# A helical minibinder against an isochorismatase-like protein

The target, an isochorismatase-like domain-containing protein from Planctomycetota: MRLNPYHSALCVIDVQEKLIPTIPSGQHITTECCRLIESAYLFDTPVLVTEQYPKGLGATVAPIAMKLIHQKAIEKLSFSCCGTSNFLDQIPQDVETLIVCGIETHICVAQTVLDVLQLGFRVCIAVDAVGSRREDDHTVALRRLEGSGAVLSTTEAILFELCATAENPSFKKLQRLVAK

The starting binder, of 93 residues: LEQDLRLFQFKAEKAAKPMPEGDAARLREFLAQFVEILRTSDDSEDEAEEFIRRYREEHGGSYPPESRAPLEAFLAYLEYLVERFRRERAAAQ

Structure prediction before any mutation:
């Protein structure tokens, strides 16, 4: 499976103020999510953002929120993003691949990935942009999701795959994102 | 192929959601014929592409305004998908 920016969408799952501090790699995950978001805008890839019960868990963390352009977070009480029709309805009709980042790998990420795979979507997971409170939960979830048909990739690999060629007008901007 | 067929079903139901039931039934019948072409024809991509083109020309105007945008979005995705299948078949040969 190769990523096509015109038929992919980025899903940023539940990277929230009260959740991210409990994740050991939370700051790194936040940085990689920002890189994915900036890249998505560079290559006209739609971005979807979700929040689990934001009244209690807070909003999307400021570093990510500051990168979003006119994005309204999709609020949910279900762990799977597919548990709200708002998420599925907002996926553009021409999207066949979902690029997934966010937390927690073994809960909301895992349930969302399994649900969209069942619907027939292709899934690419940025493994350095997902995380869990416990490493075993994260590691086992990634194996489960790969075994279920998700493709495991990394933020840098995804960014370059969306860019496709050094001749892309946005290539220099992409190089600055990966130098950080 | 079977993963793509599941996604077709999901996208067809999404397109049908704002349609009156009569129009939704028409779209589902179109999808069944489209899938049959993909499963059975030796020239399936060319036949599928022609089937979409004829359907748009012969039936697109008979849909009420509220159904036209969902229909067109769905047909455009099917055209992309046929072209992707053509490229994948060529690469395998």
């Amino acid at each position: 499976m190769r990523l096509n920016p015109y038929h992919s969408a980025l899903c940023v799952i539940d990277v929230q103020e009260k959740l991210i501090p409990t994740i050991p790699s939370g700051q790194h995950i936040t940085t990689e999510c920002c890189r994915l978001i900036e890249s998505a805008y560079l290559f006209d890839t739609p971005v979807l953002v979700t929040e689990q019960y934001p009244k209690g868990l807070g909003a999307t963390v400021a570093p990510i929120a500051m990168k979003l352009i006119h994005q309204k977070a999709i609020e949910k009480l279900s762990f799977s993003c597919c548990g709200t029709s708002n998420f599925l309805d907002q996926i553009p009709q021409d999207v066949e691949t979902l690029i997934v980042c966010g937390i927690e790998t073994h809960i909301c990420v895992a349930q969302t990935v399994l649900d969209v795979l069942q619907l027939g979507f292709r899934v690419c997971i940025a493994v350095d942009a997902v995380g869990s409170r416990r490493e075993d939960d994260h590691t086992v979830a990634l194996r489960r999701l790969e075994g279920s048909g998700a493709v495991l990739s990394t933020t840098e690999a995804i960014l370059f795959e969306l860019c496709a060629t050094a001749e892309n007008p946005s290539f220099k901007k992409l190089q600055r994102l990966v130098a950080k | 192929l079977e993963q793509d067929l599941r996604l077709f079903q999901f996208k067809a139901e999404k397109a049908a959601k704002p349609m009156p039931e009569g129009d939704a039934a028409r779209l589902r019948e179109f999808l069944a014929q489209f899938v049959e072409i993909l499963r059975t024809s030796d020239d399936s991509e060319d036949e599928a592409e022609e089937f979409i083109r004829r359907y748009r020309e012969e039936h697109g105007g008979s849909y009420p305004p509220e159904s036209r945008a969902p229909l067109e979005a769905f047909l455009a995705y099917l055209e992309y998908l046929v072209e992707r299948f053509r490229r994948e078949r060529a690469a395998a040969q």

The site centred on a target loop, I91 to E96, and nearby target residues H7, L88, D89 and L117 to R122. Binder helix 1 lay against target L88, L119 and F121 and hydrogen-bonded to exposed backbone, while helix 4 faced acidic target D94 and E96. All structures and binding effects described here were computed, not measured.

## Round 1: F85R

Binder F85, in helix 4, had no lasting contact with the target. The arginine variant ranked higher and became the current lead. R85 made no stable contact either, and binder D4 lost its salt bridge to target R122, so the contacts did not explain the gain.

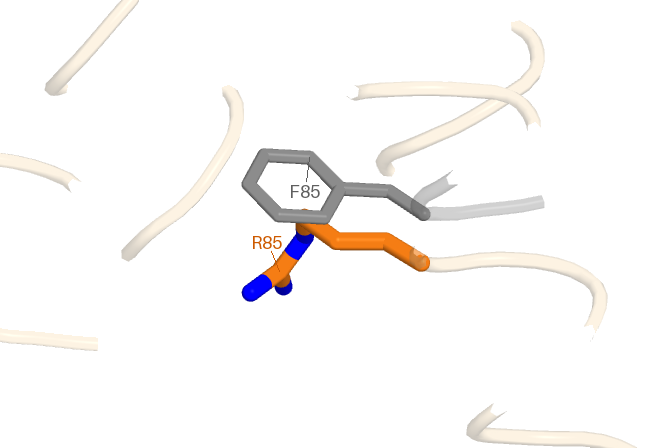
F85R, with the old side chain gray and the new one orange; target residues, blue in close-ups, are too distant to appear. Here and below, any dashes link polar atoms that lie close in one sampled model; the text follows the consensus of the predictions, so the two can differ.

## Round 2: R84M

Methionine replaced binder R84, which formed a salt bridge from helix 4 to target E96, near the positive target R122. Predicted binding was reduced. M84 did not engage the target, and binder Y80 also lost hold of E96, suggesting that the charge pair helped organise this patch.

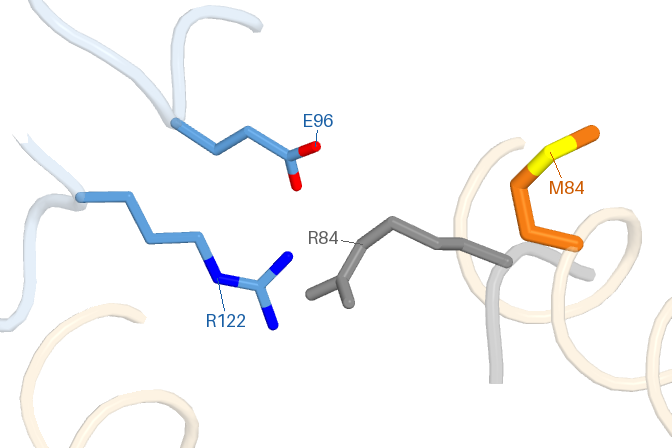
R84M beside target E96 and R122.

## Round 3: K11L

Binder K11, in helix 1, rested on target Q93 and hydrogen-bonded to the backbone of target Q93 and V95. With leucine there, the design ranked far lower and could not be placed reliably on the target. Leucine's side chain cannot donate hydrogen bonds, which probably left the loop's carbonyls without a partner.

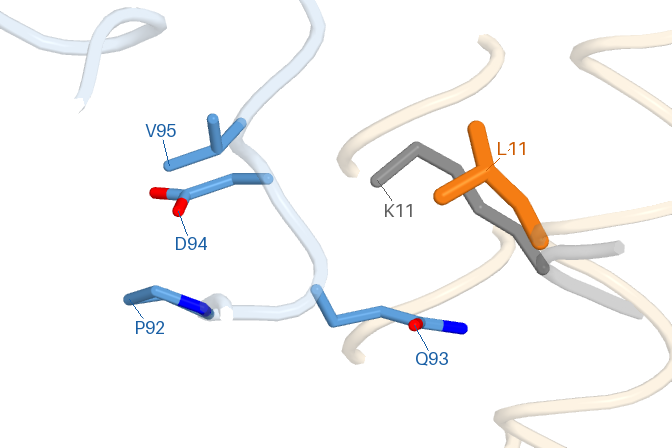
K11L overlaid on the earlier pose, with target P92, Q93, D94 and V95.

## Round 4: R6G and K11E

Glycine replaced binder R6, which bonded from helix 1 to the backbone of target L117 and Q118, and glutamate replaced the loop-binding K11. The predicted effect was strongly negative, and no dependable binding arrangement emerged. Both mutations removed hydrogen-bond donors, and glycine can loosen a helix, but their effects could not be separated.

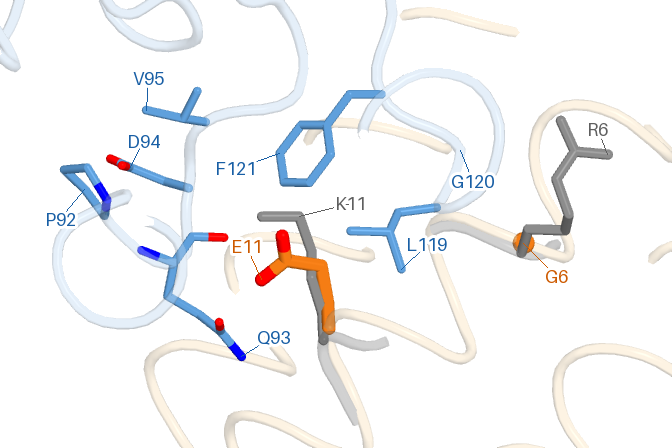
R6G and K11E on the earlier pose, with target P92 to V95 and L119 to F121.

## Round 5: F10W and K14F

In binder helix 1, F10 sat against target L88, L119 and F121, while K14 touched target D89 and bonded to the backbone of L88, D89 and I91. The double mutant was predicted to bind much more weakly. W10 kept the same neighbours, but F14 retained only the contact with D89, and binder L7 lost its backbone bond to target L119. Lost hydrogen bonding, added bulk or both may have been responsible.

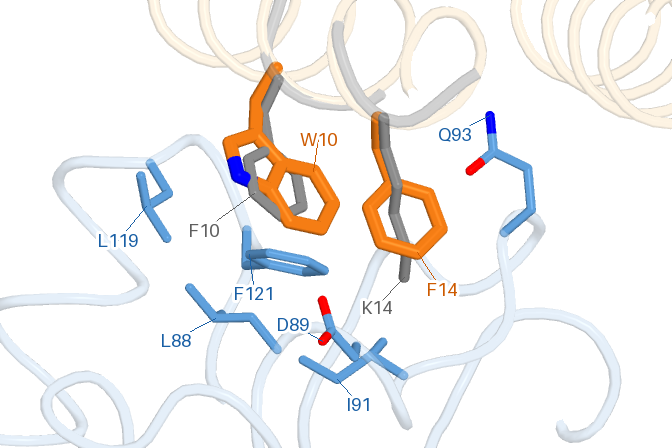
F10W and K14F among target L88, D89, I91, Q93, L119 and F121.

## Round 6: Q3M

Binder Q3, early in helix 1, touched target G120 and bonded to the backbone of F121. Methionine left predicted binding essentially unchanged and was not kept. M3 had no persistent partner, although binder D4 now met G120. The glutamine's contacts apparently mattered little or were offset.

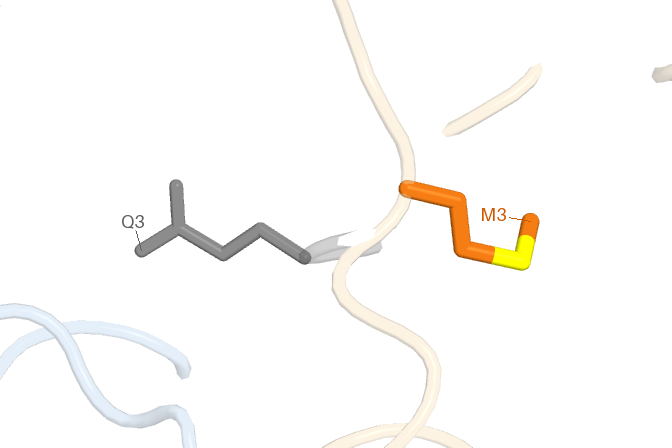
Q3M with the old binder overlaid on the new pose and no target residue near enough to draw.

## Round 7: K17Y

Binder K17, further along helix 1, only grazed target D89 in the current lead. The tyrosine variant ranked far lower, and its position on the target was uncertain. So slight a contact hardly explained the drop, though losing a positive charge near D89 may have contributed.

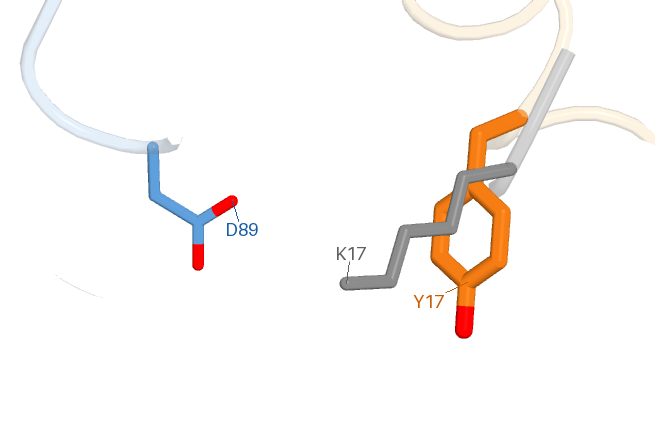
K17Y beside target D89.

## Round 8: Q3H and K11T

Histidine replaced binder Q3, beside target G120 and F121, and threonine replaced K11, the partner of target Q93 and V95. This design was predicted to bind worse. H3 bonded to the backbone of G120 and F121, whereas T11 touched Q93 without hydrogen-bonding to the loop. Threonine was plausibly too short, although this round isolated neither mutation.

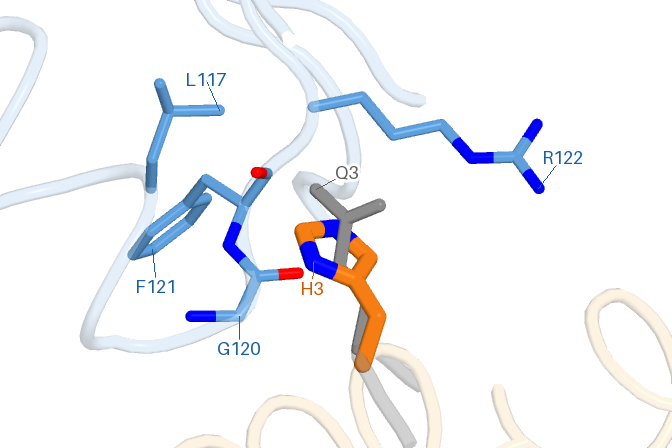
Q3H with target L117, G120, F121 and R122.

## Round 9: A15T

Binder A15, in helix 1, lightly brushed target Q93. With threonine, the design ranked about the same, and alanine stayed. T15 gained a hydrogen bond to Q93, but such a bond may do little more than replace one to water.

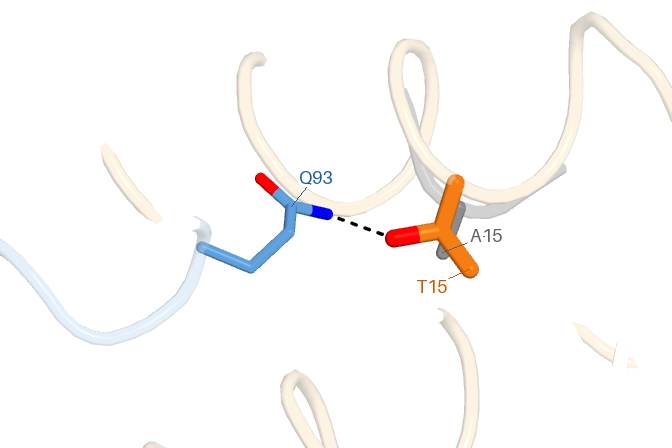
A15T beside target Q93.

## Round 10: L81K

Lysine replaced binder L81, a helix 4 residue with no regular target partner. Predicted binding was greatly improved, and the mutation joined F85R in the current lead. K81 formed a salt bridge with target E96, close to target R122, which now paired with binder D4 instead of binder E88. The new charge pairing may have helped, but so may the removal of leucine.

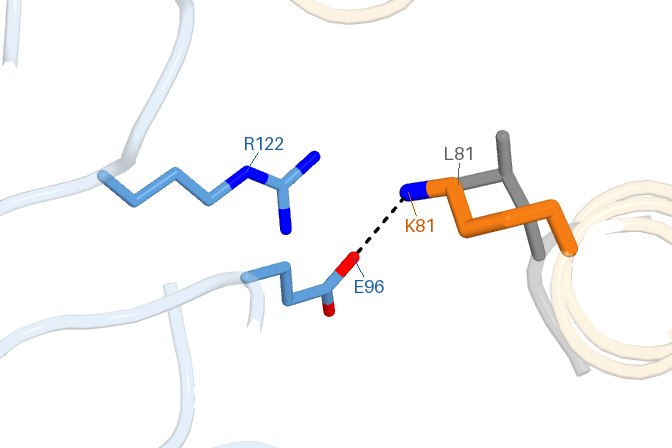
L81K with target E96 and R122.

## Round 11: Y77N and R84Y

In binder helix 4, Y77 lay across target D94 and E96 and hydrogen-bonded to the latter, which also paired with binder R84. Mutating both had a large negative predicted effect. N77 reached only D94, Y84 made no lasting contact, and binder Y80 lost its bond to E96. Together, the mutations probably stripped too much support from that glutamate.

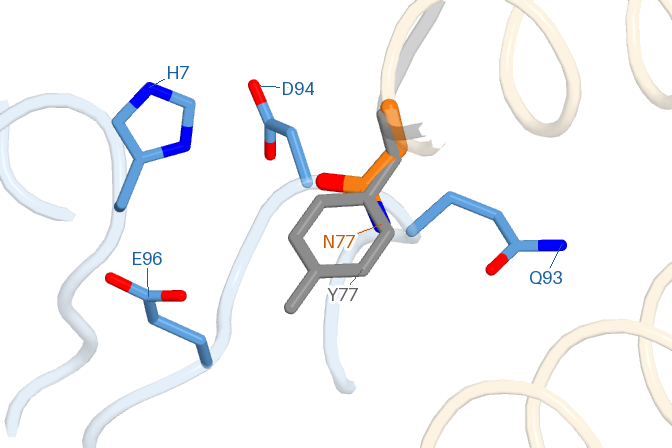
Y77N with target H7, Q93, D94 and E96.

## Round 12: K11R

Arginine replaced binder K11, preserving the positive charge at the backbone of target Q93 and V95. The variant was predicted to bind far worse, with no trustworthy model of the complex. Charge alone seemed insufficient: the loop may accommodate lysine's compact ammonium group better than a broad, flat guanidinium.

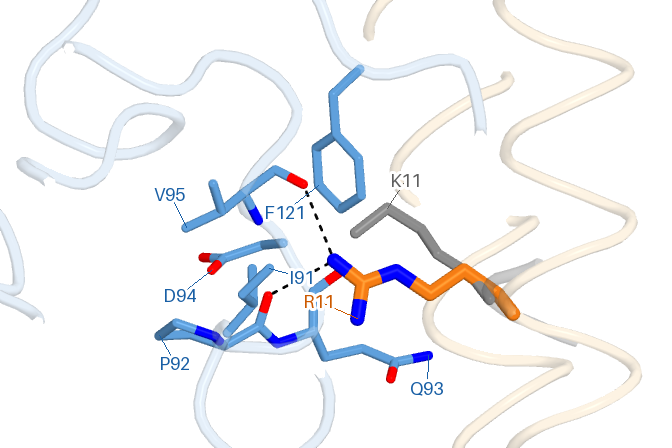
K11R with target I91 to V95 and F121.

## Round 13: Y77F and K81V

These mutations removed the hydroxyl of binder Y77 and the charge of binder K81, both partners of target E96. The variant ranked higher and became the current lead. F77 still covered target D94 and E96, while V81 scarcely reached E96. Binder K11 added a backbone bond to target P92 and a contact with target F121.

A better-seated K11 may have outweighed the lost polar contacts, though neither mutation could be credited alone. The salt bridge from position 81 was evidently dispensable in this setting.

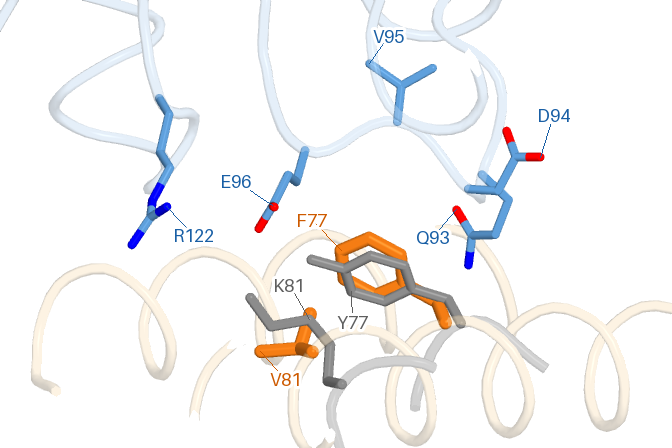
Y77F and K81V with target Q93 to E96 and R122.

## Round 14: K11T

Binder K11 now bonded to the backbone of target P92, Q93 and V95 and leaned on Q93 and F121. Threonine sharply reduced predicted binding and left no convincing bound arrangement. This supported the inference that the loop needed lysine's reach. The milder loss in round 8 came with H3 and a different helix 4, so its cause remained unclear.

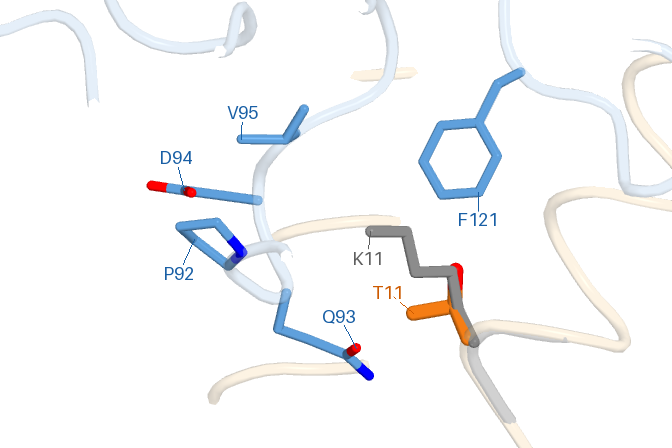
K11T overlaid on the earlier pose, with target P92 to V95 and F121.

## Round 15: A15H and F77V

Binder A15 only skimmed target Q93, while F77 rested on target D94 and E96. The double mutant ranked far lower. H15 hydrogen-bonded to Q93, but V77 left the acidic pair, and binder K11 lost its contacts with target P92 and F121. Losing the ring, crowding by histidine or both may have unsettled the fit around the loop.

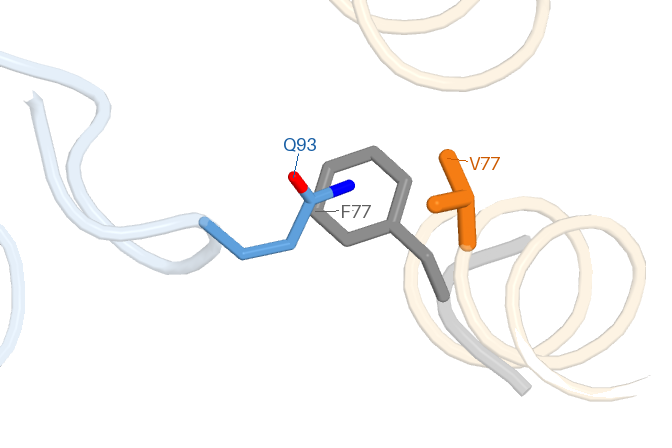
F77V near target Q93, with the old binder overlaid on the new pose.

## The resulting design: Y77F, L81V and F85R

The best design came from round 13. It ranked far higher than the start, and its interface was predicted with confidence.

Its sequence: LEQDLRLFQFKAEKAAKPMPEGDAARLREFLAQFVEILRTSDDSEDEAEEFIRRYREEHGGSYPPESRAPLEAFLAFLEYVVERRRRERAAAQ

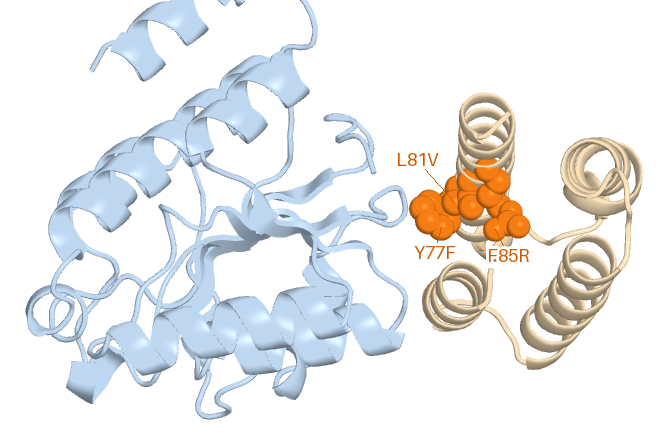
The whole final complex, with the target pale blue, the binder pale orange and side chains differing from the start as orange spheres.

## What the target wanted

The predictions favored a helix 1 that supplied hydrogen bonds to exposed target backbone. Lysine at binder position 11 was the clearest preference, since leucine, threonine and arginine each ranked far lower alone. Binder R6 and K14 made similar bonds, and L7 and F10 covered the hydrophobic patch, though none was tested singly. Binder K17, near target D89, was much preferred to tyrosine, whereas position 3 tolerated methionine and position 15 threonine.

On helix 4, the predictions favored surrounding target E96 with aromatic rings at binder positions 77 and 80 and arginine at 84. Position 81 did well with lysine, or with valine alongside F77, and arginine outranked phenylalanine at 85 without a clear contact. The changes to avoid were replacing binder K11, removing the charge at 17 or 84 and, on the evidence of paired mutations, shrinking the ring at 77 or giving up the donors at 6 and 14.